Scientist: The target is ATP synthase mitochondrial F1 complex assembly factor 1, from a flowering plant of the Pentapetalae, possibly just one domain of it. The binder is a nanobody, and both chains are numbered sequentially.

Target sequence: MKTKLYHLLEHRAADCRYFVIPVWKGSGYTTMFMQVQMPHILFTGLEDYKARGTQAAPYFTVSHYKEFAETKDLVLIRGDIVFVNKLTDSEAKWLLETAQSFYLNDTRYKLVERFNKKTSEFDFKDVLRALDMPVM

Starting nanobody: QVQLQESGGGLVQAGGSLRLSCAASGTSLSPLDMGWYRQAPGKERELVAGILTIGFAFYADSVKSRFTISRDNAKNTVYLQMNSLKPEDTAVYYCAAGEFRGRFEDYWGQGTQVTVSS

What is the site like?

Colleague: It spans target strands carrying Y18, F33, Q35, Q37 and L42, a helix carrying Y49 and K50, and loops carrying R17 and T54. Every structure and binding outcome we discuss is computed, not measured.

Scientist: Take D33E/L52F. Binder D33, in CDR1, forms a salt bridge with target R17 and a hydrogen bond with Y18. Binder L52, in CDR2, rests against Y18, F33 and Y49. Is this mutant neutral for binding?

Colleague: No, it's predicted to be very detrimental, with no reliable placement on the target. Both side chains grow, so crowding around target Y18 is plausible, though either could be responsible.

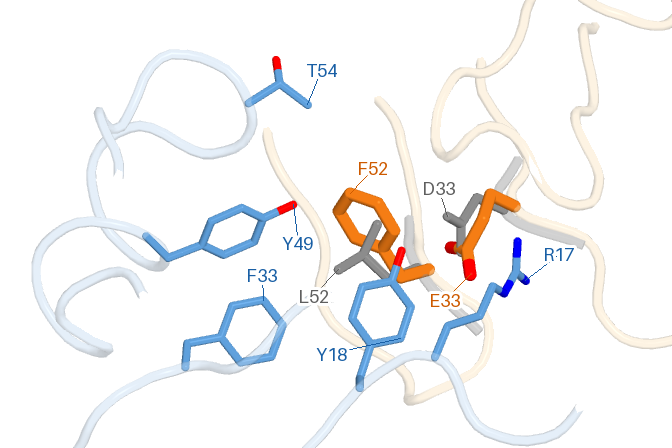
D33E/L52F laid onto the earlier pose near target R17, Y18, F33 and Y49, with old side chains gray, new ones orange and target residues blue. Throughout, dashed lines are the polar contacts of just the one model drawn; the text goes by what most predictions agree on, which may be fewer bonds.

Scientist: Binder F58, in CDR2, lies against target G53 and T54. Is binding worse or better with F58I?

Colleague: Worse, by prediction, and the binding position becomes uncertain. A flat ring probably fits that loop better than branched isoleucine does.

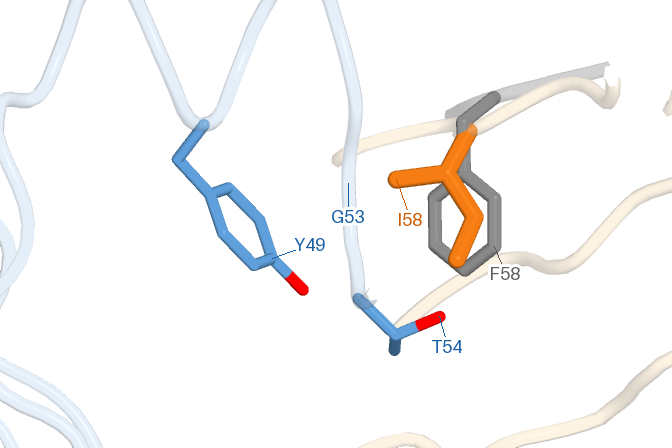
F58I beside target Y49, G53 and T54.

Scientist: Binder F56, in CDR2, contacts target F33, L46 and Y49, while F100, in CDR3, contacts Q37. Gain, loss or no change from F56W/F100I?

Colleague: A predicted gain, making this the best design so far. The binder shifts, and its I100 nestles against target Q35, Q37 and L42, with a backbone hydrogen bond to Q37. W56 only grazes L46. Binder D33 loses its salt bridge but bonds to Q35, and framework Y37 bonds to the target backbone at R52 and T54. Isoleucine may seat CDR3 better, but the two substitutions aren't separated.

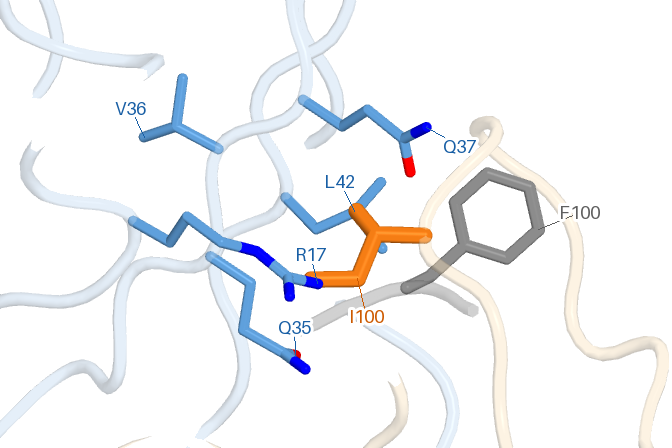
F100I near target Q35, Q37 and L42, with the old binder laid onto the new pose.

Scientist: From there, binder I100 holds those contacts, and R101 just brushes target Q37 and H40. Would I100F/R101P make the binder better?

Colleague: Probably not; it looks far worse. The pose moves, and F100 keeps only its packing on target Q37. Losing the rest of the I100 grip may outweigh the contacts P101 makes with R17, Y18 and Q37.

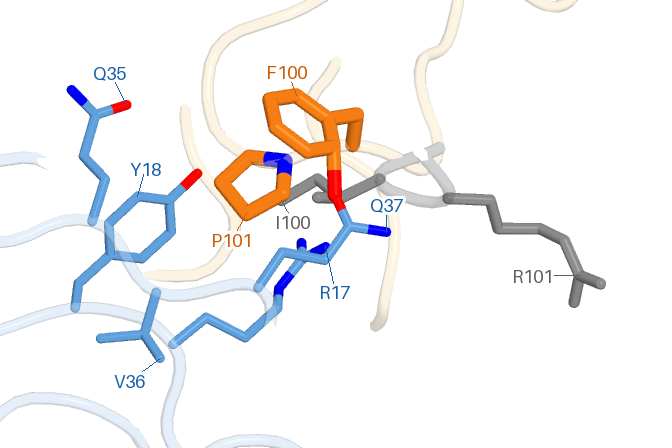
I100F/R101P near target R17, Y18, Q35 and Q37, with the old binder laid onto the new pose.

Scientist: Binder T53, in CDR2, hydrogen-bonds to target Y18 through both backbone and side chain, and R101 is still marginal. Is T53D/R101A neutral?

Colleague: No, the prediction is detrimental. In a shifted pose, D53 pairs with target R17, and A101 touches R17 and Y18 and makes backbone bonds to Q35 and Q37. These apparently don't compensate for the lost T53 bonds and binder D33's lost packing on Y18.

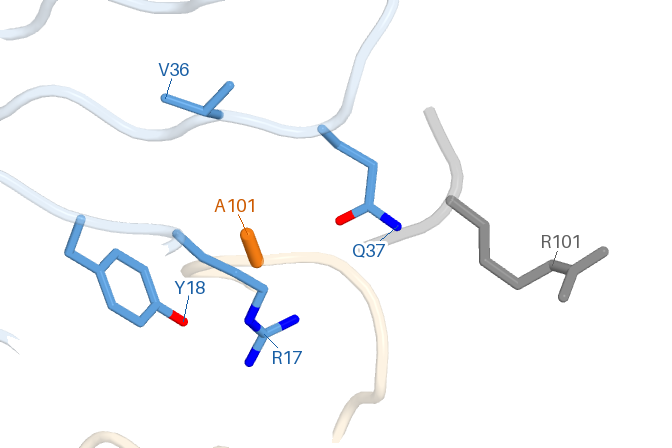
R101A near target R17, Y18 and Q37, with the old binder laid onto the new pose.

Scientist: Binder R103, in CDR3, has no lasting contact with the target. Is binding worse or better with R103I?

Colleague: It's expected to be worse. I103 makes no lasting contact either, yet the binder moves and its Y37 loses the bonds to the target backbone. The effect seems indirect, perhaps through the shape of CDR3.

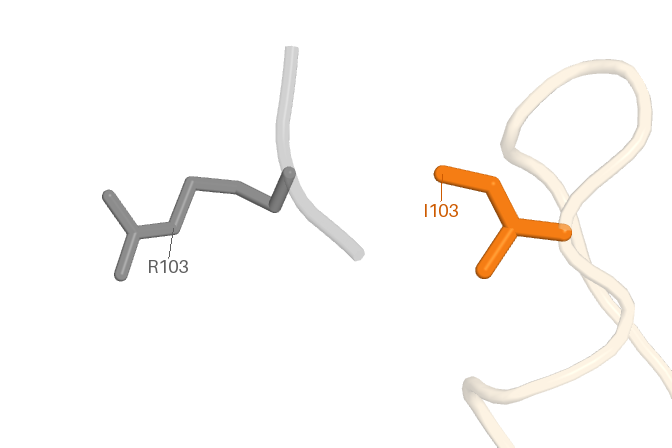
R103I with the old binder laid onto the new pose and no target residue near enough to draw.

Scientist: Binder F58 now rests on target Y49, K50 and G53, and G98, in CDR3, hardly reaches T54. Gain, loss or no change from F58Y/G98T?

Colleague: A computed gain, and this becomes the best design so far. Y58 keeps its ring against target Y49 and K50 and adds a hydrogen bond to Y49, while T98 bonds to T54. Each new hydroxyl finds a partner, so either or both may help, although a few hydrogen bonds elsewhere disappear.

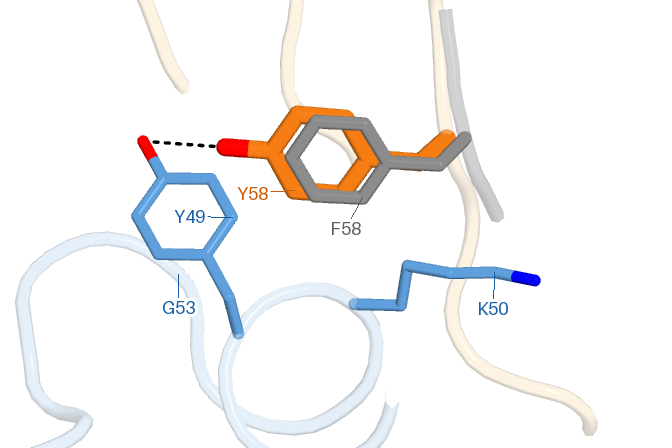
F58Y beside target Y49, K50 and G53.

Scientist: Binder L52 sits against target Y18 and F33, and E99, in CDR3, skims Q37. Would L52Y/E99A improve things?

Colleague: Probably not; it looks much worse and has no dependable pose. That echoes the mutant containing L52F and suggests too little room for a ring, though neither changes position 52 alone.

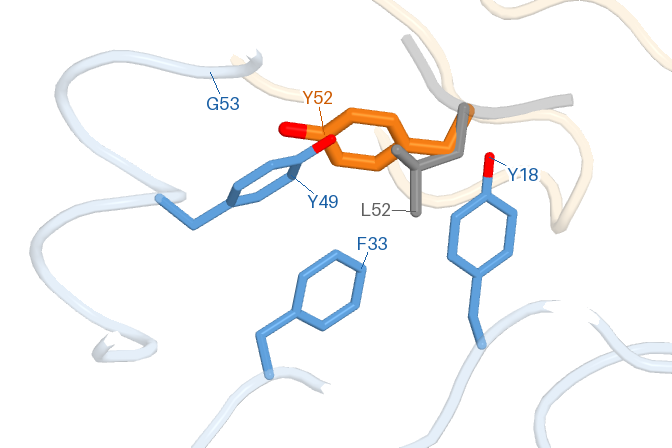
L52Y among target Y18, F33 and Y49.

Scientist: The backbone of binder P31, in CDR1, hydrogen-bonds to target R17, and Y59, in CDR2, lightly touches K50. Is P31R/Y59T neutral?

Colleague: No, it's modelled as detrimental. R31 only grazes target R17, and T59 has no stable contact. Proline's rigidity may be what positions the backbone for that lost bond.

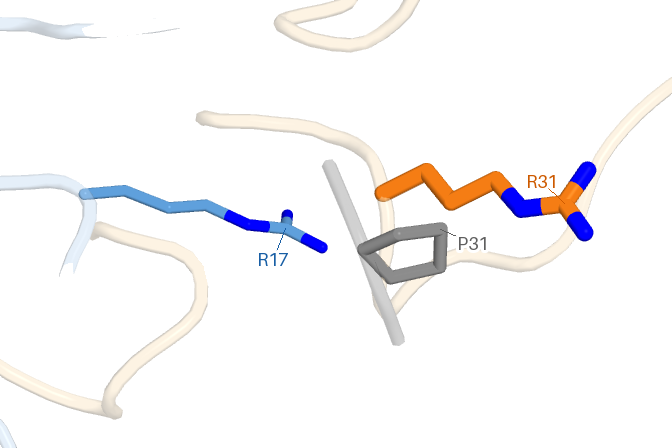
P31R beside target R17.

Scientist: Binder D33 packs against and hydrogen-bonds to target Y18, and D106, in CDR3, does the same with T54. Worse or better with D33Y/D106S?

Colleague: Far worse in the prediction, which finds no convincing placement. Two short hydrogen-bond acceptors go at once, and either loss could matter.

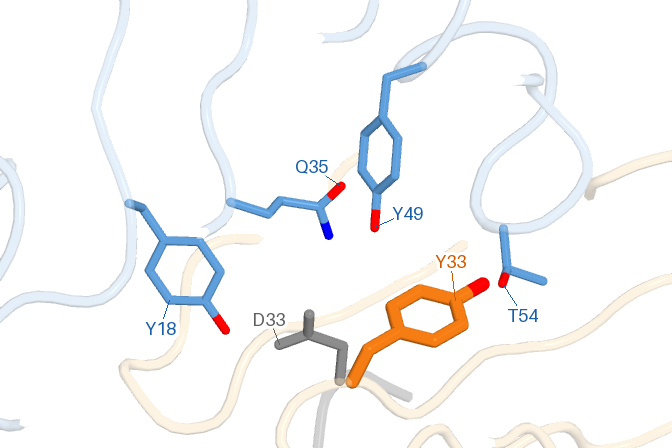
D33Y laid onto the earlier pose near target Y18, Q35, Y49 and T54.

Scientist: Binder P31 has its bond to target R17, and I54, in CDR2, leans on Y18 and N116. Gain, loss or no change from P31V/I54N?

Colleague: A large predicted loss. V31 merely brushes target R17 and Q37, and N54 keeps Y18 but loses N116. The missing backbone bond may contribute again, as may replacing a nonpolar side chain with an amide.

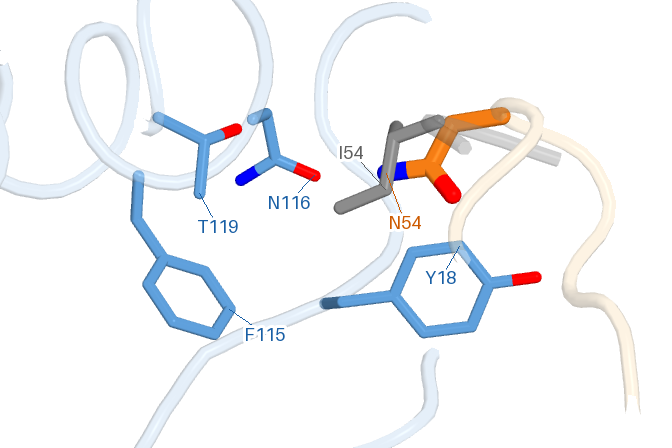
I54N near target Y18, F115, N116 and T119.

Scientist: Would P31M/D33S help? Those binder residues hold target R17 and Y18, respectively.

Colleague: Probably not; it looks far worse, and no pose is trustworthy. Changing both may leave CDR1 without an anchor.

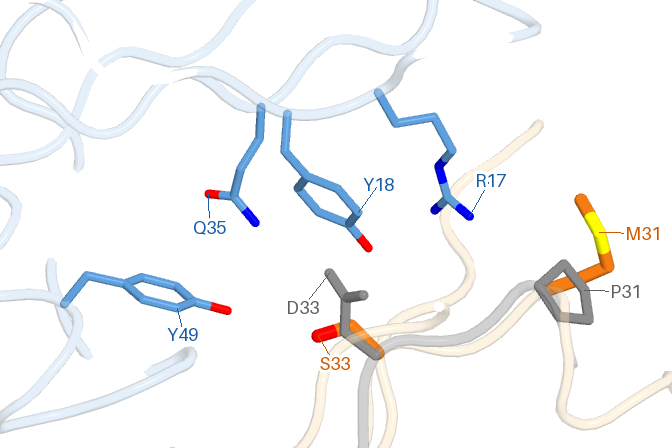
P31M/D33S laid onto the earlier pose near target R17, Y18 and Q35.

Scientist: Binder D33 hydrogen-bonds to target Y18, and T98 to T54. Is D33S/T98I neutral?

Colleague: No, it's predicted to be strongly detrimental, again without a settled pose. Every mutant replacing D33 shares that result, which suggests aspartate's size and charge suit this spot, although each carries a second substitution.

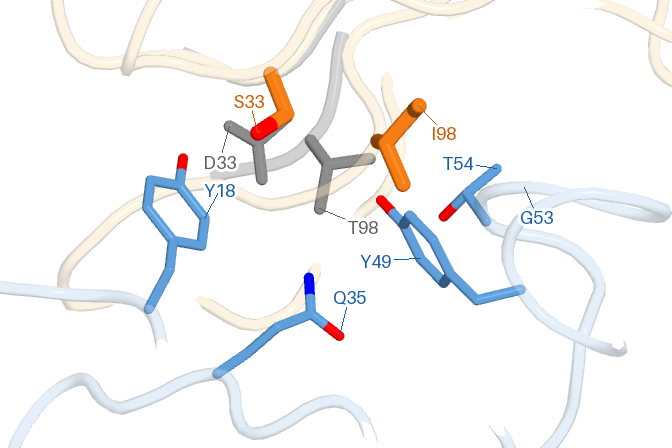
D33S/T98I laid onto the earlier pose near target Y18, Q35 and T54.

Scientist: Binder E99 makes only glancing contact with target Q37. Is binding worse or better with E99I?

Colleague: Far better, by prediction, so it's now the best design so far. I99 also just skims Q37, so its own contacts don't explain the gain. Binder W56 now packs on target F33, binder Y37 hydrogen-bonds to T54, and T98 trades its bond to T54 for packing. Perhaps the branched, uncharged side chain steadies CDR3.

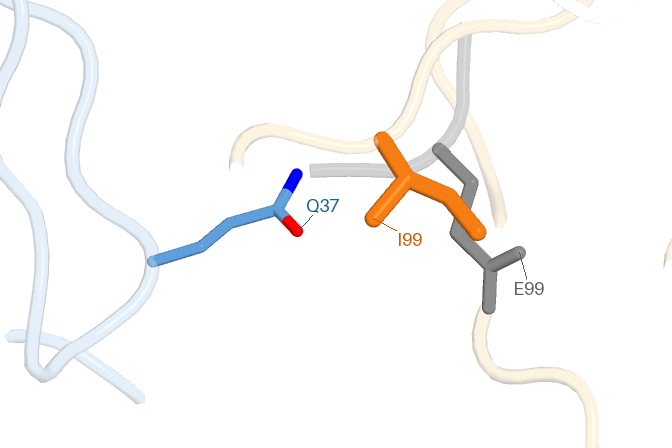
E99I beside target Q37.

Scientist: Binder T98 rests on target T54, and F104, in CDR3, contacts Q35, L42, T44, Y49, T54 and P58. Gain, loss or no change from T98V/F104S?

Colleague: A large computed loss. V98 still rests on target T54, but S104 offers only a hydrogen bond to it. Removing the ring probably leaves a cavity, making F104S the likelier cause.

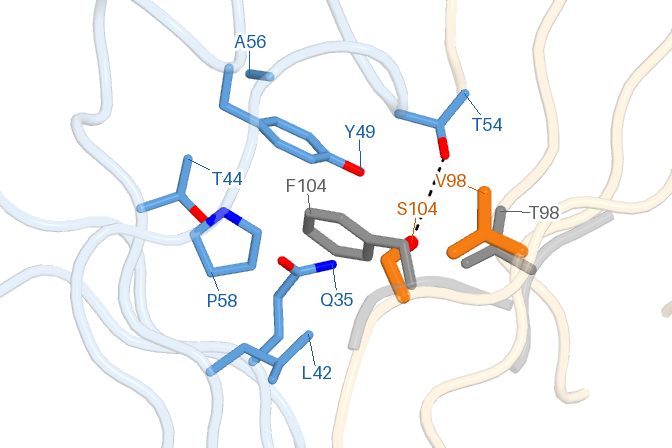
T98V/F104S among target Q35, L42, T44, Y49, T54 and P58.

Scientist: Which design is best overall?

Colleague: The one carrying F56W/F58Y/G98T/E99I/F100I. It's predicted to bind far better than the start, with a confidently modelled interface.

Final nanobody: QVQLQESGGGLVQAGGSLRLSCAASGTSLSPLDMGWYRQAPGKERELVAGILTIGWAYYADSVKSRFTISRDNAKNTVYLQMNSLKPEDTAVYYCAATIIRGRFEDYWGQGTQVTVSS

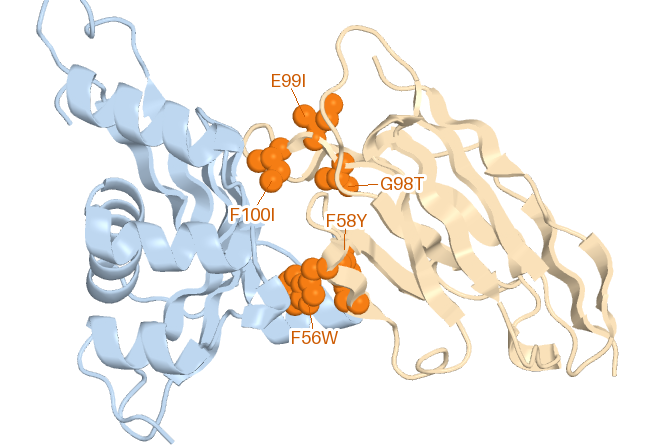
The final complex, with the target pale blue, the binder pale orange and side chains that differ from the start as orange spheres.

Scientist: So what does this target want from a binder?

Colleague: The predictions favor nonpolar packing bordered by hydrogen bonds. In binder CDR3, that means an aromatic F104 between the target's strands and its T54 loop, a branched I100 against Q35, Q37 and L42, and isoleucine rather than glutamate at 99. Around target Y18 and F33, they favor the binder's short acidic D33, hydroxyl-bearing T53, aliphatic L52 and I54, and aromatic W56, with P31 presenting its backbone to R17. Binder Y58 supplies a ring and a hydroxyl to target Y49, while binder Y37, T98 and D106 hold target T54.

They disfavor isoleucine at binder 58 or 103, even though 103 makes no steady contact. On the weaker evidence of paired substitutions, also avoid rings at 52, replacing P31 or D33, shrinking F104, and giving up the bonds to target Y18 for a salt bridge to R17.